Design review of a minibinder against an SCP domain-containing protein

Target sequence: MTSRFSACVLAVLHFCCSSDSYEPPTLPDVGDPKFIEECVRTHNRFRSEVNPAASNMLYMSWDPDLATTAKAWAKKCLFKHNTYLKEPGQAHPKFTSVGENLWTGSISIFTVQGAITSWHDEVNAYNYATSNCRGACGHYTQIVWATSYKVGCAVHFCPSVAYSSITNAAHFICNYGPA

Starting binder sequence: MSRADRLADRVFEFLEKGRLSREELEELDRLARELNEELKKLEEESGDEAYRQWRFFANTVRRGVRRMIKKGQKPFQITVYTDEGKMAFHIREA

The predicted pose of the binder on its target:
Amino acid sequence: MTSRFSACVLAVLHFCCSSDSYEPPTLPDVGDPKFIEECVRTHNRFRSEVNPAASNMLYMSWDPDLATTAKAWAKKCLFKHNTYLKEPGQAHPKFTSVGENLWTGSISIFTVQGAITSWHDEVNAYNYATSNCRGACGHYTQIVWATSYKVGCAVHFCPSVAYSSITNAAHFICNYGPA
Amino acid sequence: MSRADRLADRVFEFLEKGRLSREELEELDRLARELNEELKKLEEESGDEAYRQWRFFANTVRRGVRRMIKKGQKPFQITVYTDEGKMAFHIREA
């Protein structure tokens, strides 16, 4: 018998004016150069900010196959990790280990930078509360994993997202290689 | 289905709706208070720290709603962090 309350959760408030919102048909495609640049730049900014600095931090660049994997999964509108990432060869023609970060929220507040920032800042929220990261910092560790050097992201409009209560959602996924 | 589960379902229904009347904001505040109280009982009975984190969620919802009701109409977002990913809700008065 599984209770929702047996899983850990953390909540963060933000007070902001989000007037720069997407409409469903204006969400960027995986080939959109501005979307690609924003995903890559934001990841590399956080990777450069790791303290203490990592001498072996690889530059993370775009991978279209990872983006295709992210888009295919985003279209399913599921708030759960892609089950094919554990299957050799299913998520990427070359990487056998593919990582994943998920973000879903009202389309009215979606931004690429905001979503990636929420994954990164996970460690700060947890460190404040417990001084440790245990499982719940997996999104952060994926962004700053020194040997991950490829990323591909997608966003899809979902009228509803299963395994969540989110509707009219921007469902944003990044996949990483190697994990 | 536990009372805490029913209260949580109601809270998430309001968060999902997002654009809430004053009456709905007041109801959300009440539901979040009741959820926290129910979770406190469960935490005390079990000692499970997961209930404490869910109490923090309930109280975070309350802080956002009370600020809207009492101090102004500034929208807020609440991002729920789980092992699976992030869920972000945008709350604003209708």
């Amino acid at each position: 018998m599984t209770s929702r309350f047996s899983a850990c959760v953390l909540a963060v408030l933000h007070f902001c004016c989000s007037s720069d919102s997407y409409e469903p048909p204006t969400l960027p495609d995986v080939g959109d150069p501005k979307f690609i640049e924003e995903c890559v730049r934001t990841h590399n900014r956080f990777r450069s900010e790791v303290n203490p600095a990592a001498s072996n931090m690889l530059y993370m660049s775009w991978d279209p196959d990872l983006a295709t994997t992210a888009k295919a999964w985003a279209k399913k509108c599921l708030f759960k990790h892609n089950t094919y990432l554990k299957e050799p060869g299913q998520a990427h023609p070359k990487f056998t280990s593919v990582g994943e970060n998920l973000w879903t929220g009202s389309i009215s507040i979606f931004t690429v930078q905001g979503a990636i920032t929420s994954w990164h800042d996970e460690v700060n929220a947890y460190n404040y509360a417990t001084s440790n990261c245990r499982g719940a910092c997996g999104h952060y560790t994926q962004i700053v994993w020194a040997t991950s050097y490829k990323v591909g992201c997608a966003v899809h409009f979902c009228p509803s997202v299963a395994y969540s209560s989110i509707t009219n959602a921007a469902h944003f996924i990044c996949n990483y290689g190697p994990a | 289905m536990s009372r805490a589960d029913r209260l949580a379902d109601r809270v998430f229904e309001f968060l999902e709706k997002g654009r809430l009347s004053r009456e709905e904001l007041e109801e959300l505040d009440r539901l979040a208070r009741e959820l926290n109280e129910e979770l406190k009982k469960l935490e005390e009975e079990s000692g499970d720290e997961a209930y404490r984190q869910w109490r923090f969620f309930a109280n975070t919802v309350r802080r956002g709603v009370r600020r809207m009701i009492k101090k102004g109409q500034k929208p807020f977002q609440i991002t729920v962090y789980t092992d699976e990913g992030k869920m972000a809700f945008h709350i604003r008065e209708a």

The site had two main parts. The target's N-terminal stretch, Arg4 to Phe15, ran along the binder's helices and paired with its first strand. The binder's second strand paired with the target's Leu102 to Ser106, near Trp119 and Glu122. All structures and binding outcomes here are computer predictions, not measurements.

Round 1. After Tyr81Arg, predicted affinity was about the same. Tyr81, on the binder's first strand, had rested against the target's Leu10, Val12, Glu122 and Ala125. Arginine traded the hydrophobic contacts for a salt bridge to Glu122 and a hydrogen bond to His139, apparently an even exchange. The parent sequence stayed.

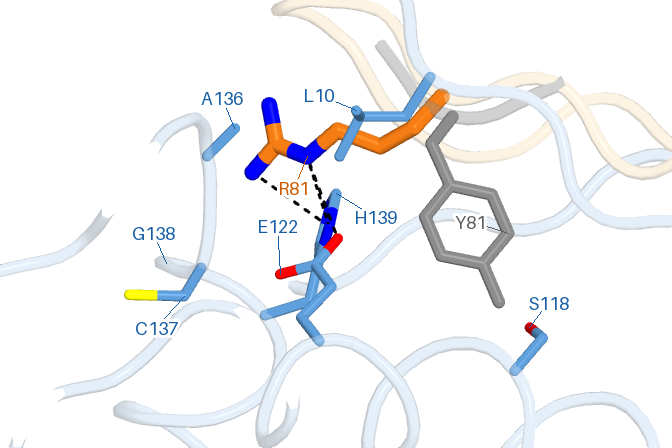
Tyr81Arg near the target's Leu10, Glu122 and His139, with the old side chain gray, the new one orange and target residues blue. Each close-up shows one of several predicted models, with close polar atoms joined by dashes; a bond that most other predictions lack is treated as absent in the text.

Round 2. His90Leu gave a worse predicted binder and was dropped. His90, on the second strand, had hydrogen-bonded to the target's Ser108 and touched Ile109. The variant could not be placed reliably, but leucine's inability to make that side-chain bond may explain the loss.

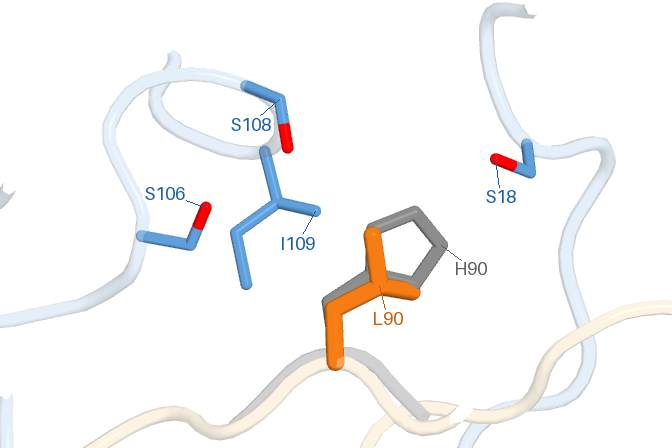
His90Leu beside the target's Ser106, Ser108 and Ile109.

Round 3. The predicted consequence of Arg92Gln was weakened binding, so arginine stayed. This loop residue had no steady partner on the target, and the variant's position was uncertain, so the contacts offered no explanation.

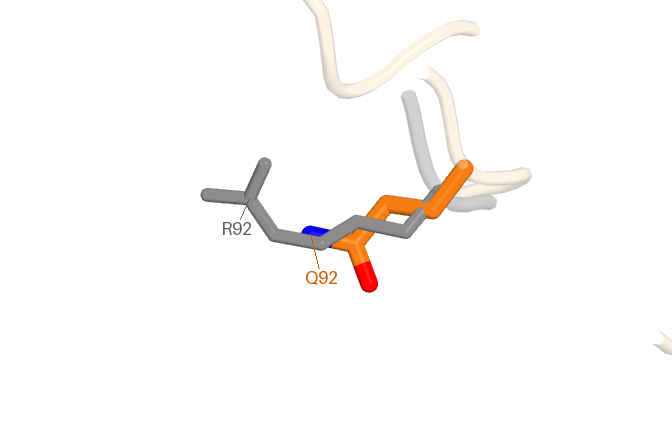
Arg92Gln, with no target residue close enough to draw.

Round 4. Against the parent sequence, Phe57Tyr/Asp83Leu was predicted to bind far more weakly and was discarded. Phe57, in the third helix, had leaned on the target's Ala11, while loop residue Asp83 only grazed His81, Gly135, Ala136 and His139. No reliable complex emerged. Either an added hydroxyl at a nonpolar contact or a lost charge could have been responsible.

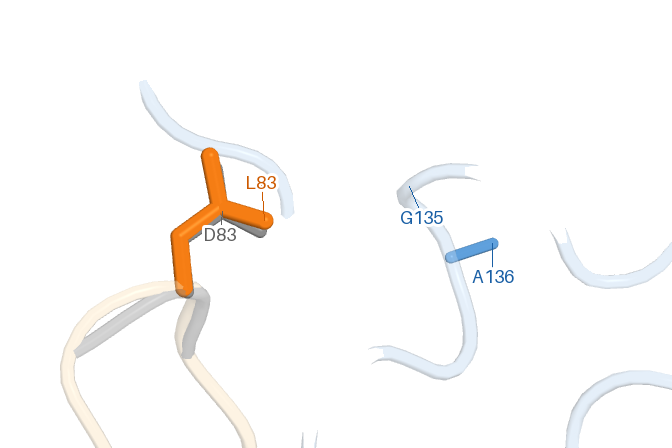
Asp83Leu near the target's Gly135 and Ala136.

Round 5. After Thr79Trp, predicted affinity was far lower, and threonine was kept. Thr79 had joined the first strand to the target's Val12 through a backbone hydrogen bond. The variant had no dependable binding mode; the bulky indole may have crowded this strand pairing.

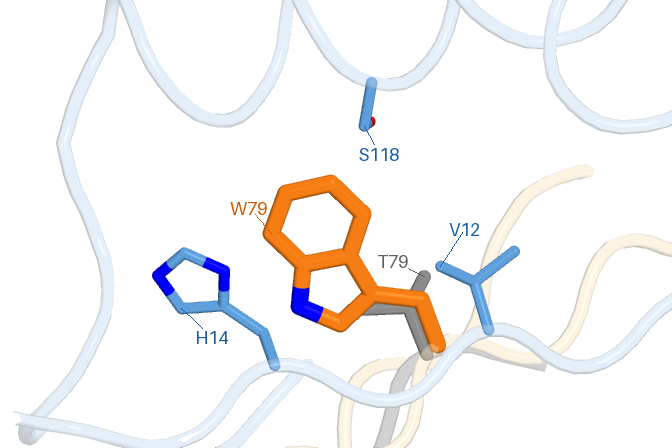
Thr79Trp near the target's Val12, His14 and Ser118.

Round 6. Ala8Val brought essentially no change in predicted binding and was not adopted. In the first helix, both side chains sat against the target's Arg4 and Phe5. There seemed to be room for valine, but it reached no new partner.

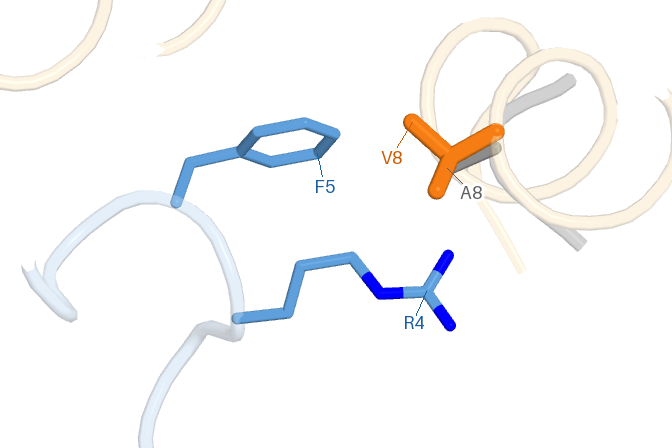
Ala8Val beside the target's Arg4 and Phe5.

Round 7. The predicted consequence of Lys86His was greatly strengthened binding, and this variant became the parent sequence. Lys86, on the second strand, had lain against the target's Trp103, Ser118, Trp119 and Glu122, with a salt bridge to Glu122 and a hydrogen bond to His139. Histidine gave up those two bonds and instead hydrogen-bonded to Ser118 and Glu122, keeping the packing and the backbone bonds to Leu102 and Thr104. A compact, polar ring probably suited this tryptophan-lined pocket better than a flexible charged chain.

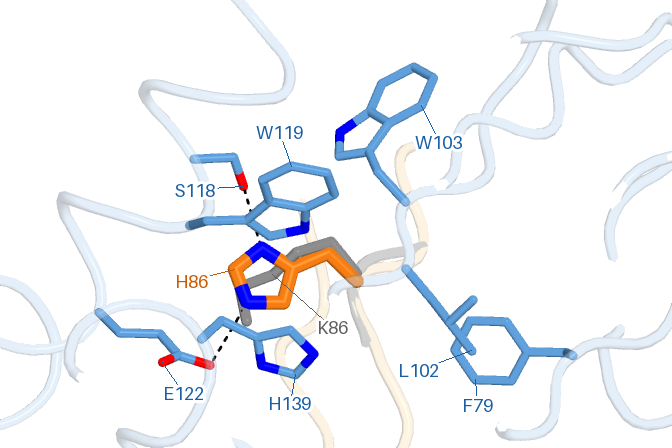
Lys86His among the target's Trp103, Ser118, Trp119, Glu122 and His139.

Round 8. Compared with the new parent sequence, Ala88Arg was far weaker in prediction and was set aside. Ala88 had sat against the target's Trp103 while its backbone bonded to Thr104 and Ser106. The variant could not be placed with confidence, plausibly because arginine was too large for this close pairing.

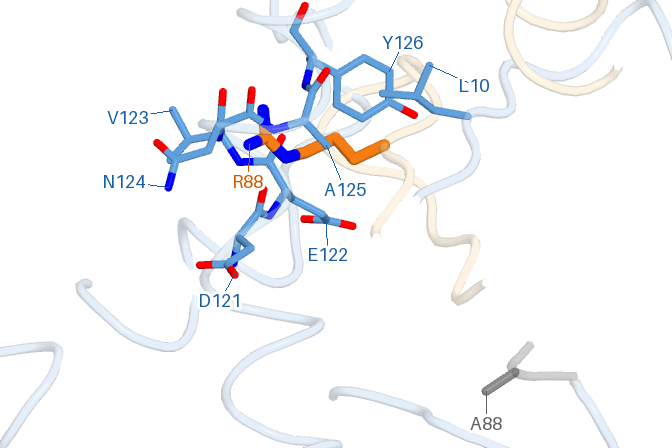
Ala88Arg, laid onto the earlier design's pose, with the target's Leu10 and Asp121 to Tyr126.

Round 9. After Ala88Thr, predicted affinity was lower, so alanine remained. Threonine added a hydrogen bond to the target's Trp103 and a contact with Ile109, but lost the backbone bond to Ser106. The binder's His90 also lost its bond to Ser108. Even modest extra bulk seemed to loosen this end of the strand.

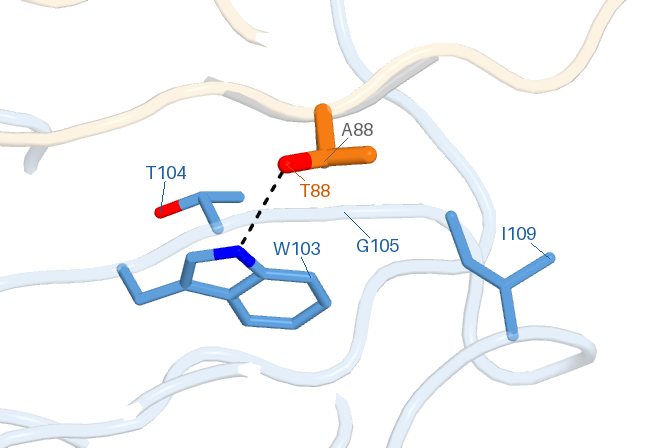
Ala88Thr beside the target's Trp103, Thr104, Gly105 and Ile109.

Round 10. Glu49Asp left predicted binding about the same and was not carried forward. Glu49, in the third helix, had no lasting target contact, and aspartate merely brushed the target's Asn132. Shortening a peripheral acid apparently mattered little.

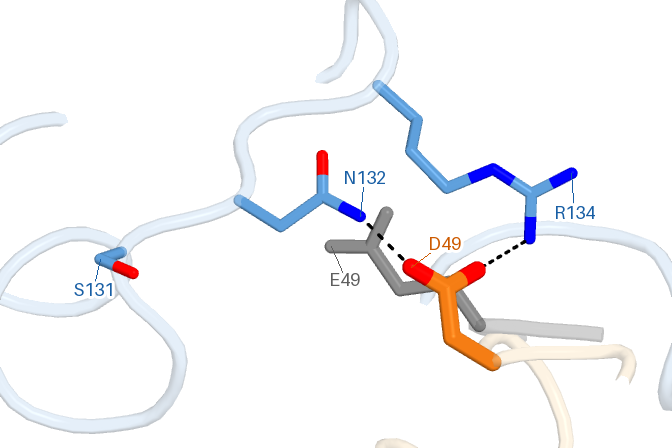
Glu49Asp near the target's Ser131, Asn132 and Arg134.

Round 11. The predicted consequence of His86Arg was weakened binding, and histidine was retained. Arginine kept the strand pairing and the contacts with the target's Trp103 and Trp119. It replaced histidine's hydrogen bonds with a salt bridge to Glu122 and a bond to the Ser118 backbone. As with lysine, charge pairing seemed worth less here than the ring's fit.

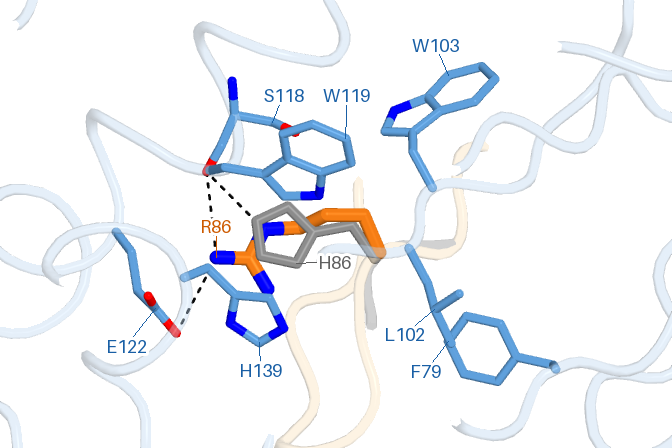
His86Arg among the target's Trp103, Ser118, Trp119 and Glu122.

Round 12. Against the parent sequence, Gln77Ser/Tyr81Arg was predicted to bind more strongly, and both replacements were carried forward. On the first strand, Ser77 kept the backbone bond to the target's His14 but gave up glutamine's contact with Ile109. Arg81 stayed against the target's Leu10, Val12 and Glu122, left Ala125, and hydrogen-bonded to the backbone of Asp121 instead of Ser118. Nearby acids may have suited its charge. However, Tyr81Arg alone had been neutral with Lys86 present, and Gln77Ser was never tried alone, so neither could take the credit.

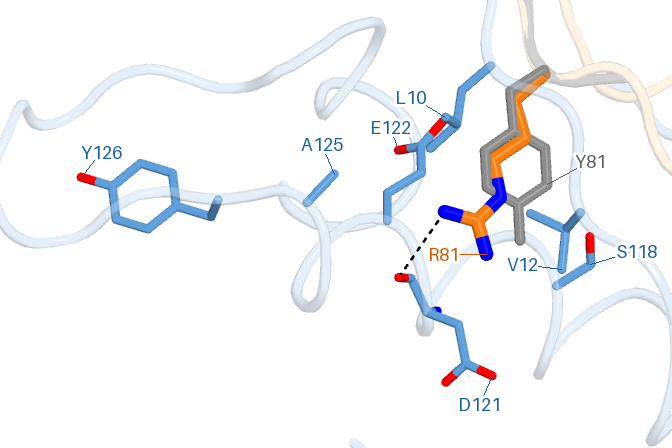
Tyr81Arg near the target's Leu10, Val12, Asp121 and Glu122.

Round 13. After Arg92Gln, tried on this parent sequence, predicted affinity was about the same, and arginine stayed. Arg92 had only skimmed the target's Asp20 and Ser108, and glutamine found no steady partner. The contacts did not explain why the same replacement had cost binding in round 3.

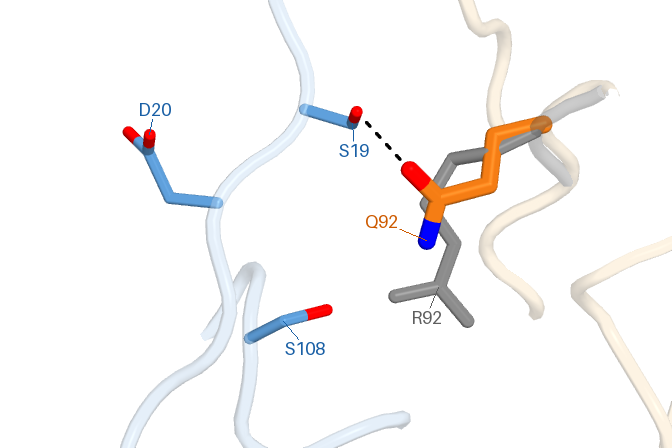
Arg92Gln near the target's Ser19, Asp20 and Ser108.

Round 14. Pro75Ile made a worse predicted binder and was dropped. Pro75, in the loop before the first strand, had just reached the target's Phe15; isoleucine also grazed Cys16 and Ser18. Farther away, the binder's Ala88 lost its backbone bond to the target's Ser106. Proline's rigidity may have helped position the strands.

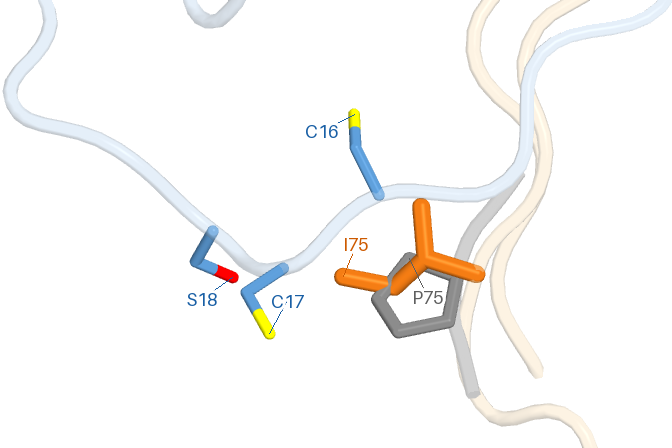
Pro75Ile near the target's Cys16, Cys17 and Ser18.

Round 15. The predicted consequence of His86Leu/Phe89Pro was greatly weakened binding, leaving the parent sequence unchanged. Leu86 still lay against the target's Trp103 and Trp119 but lost the hydrogen bonds to Ser118 and Glu122. Pro89 kept phenylalanine's contact with the target's Ile166 but not Ser165, and proline generally fits strands poorly. Either replacement, or both, could have caused the loss.

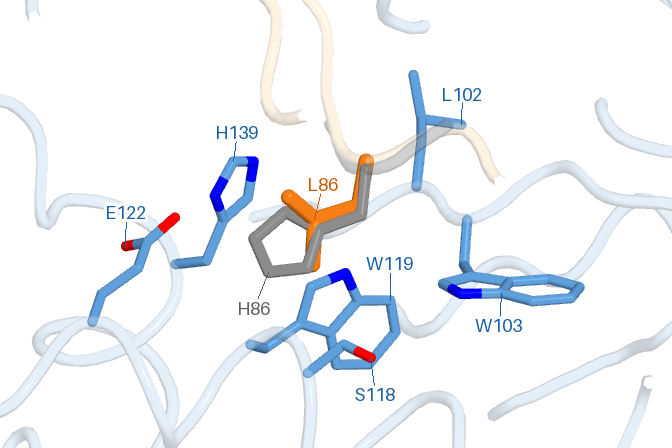
His86Leu among the target's Trp103, Ser118, Trp119 and Glu122.

The best design came from round 12 and carried Gln77Ser/Tyr81Arg/Lys86His. It had a confidently modelled interface and was predicted to bind far better than the start.

Final binder sequence: MSRADRLADRVFEFLEKGRLSREELEELDRLARELNEELKKLEEESGDEAYRQWRFFANTVRRGVRRMIKKGQKPFSITVRTDEGHMAFHIREA

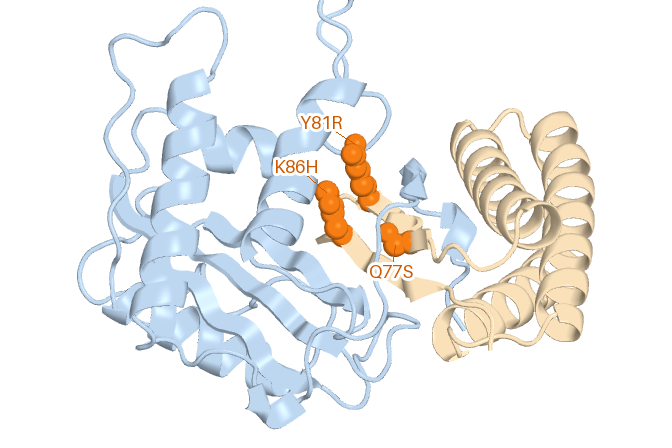
The final complex, with the target pale blue, the binder pale orange and the side chains that differ from the start as orange spheres.

For this target, the predictions favored preserving both strand pairings: binder positions 77, 79 and 81 with the target's His14, Val12 and Leu10, and positions 86 and 88 with its Leu102 to Ser106. The clearest preference was histidine at 86, lying against the target's tryptophans and bonding to Ser118 and Glu122. The predictions also favored alanine at 88, a hydrogen-bonding side chain at 90, threonine over tryptophan at 79, and proline at 75. Ser77 and Arg81 were supported as a pair. The binder's Tyr51 and Trp54 covered the target's Phe5 in both the starting and final models, but were never varied. The changes to avoid, by these predictions, were added bulk at 79 or 88, long cationic chains at 86, and leucine at 90.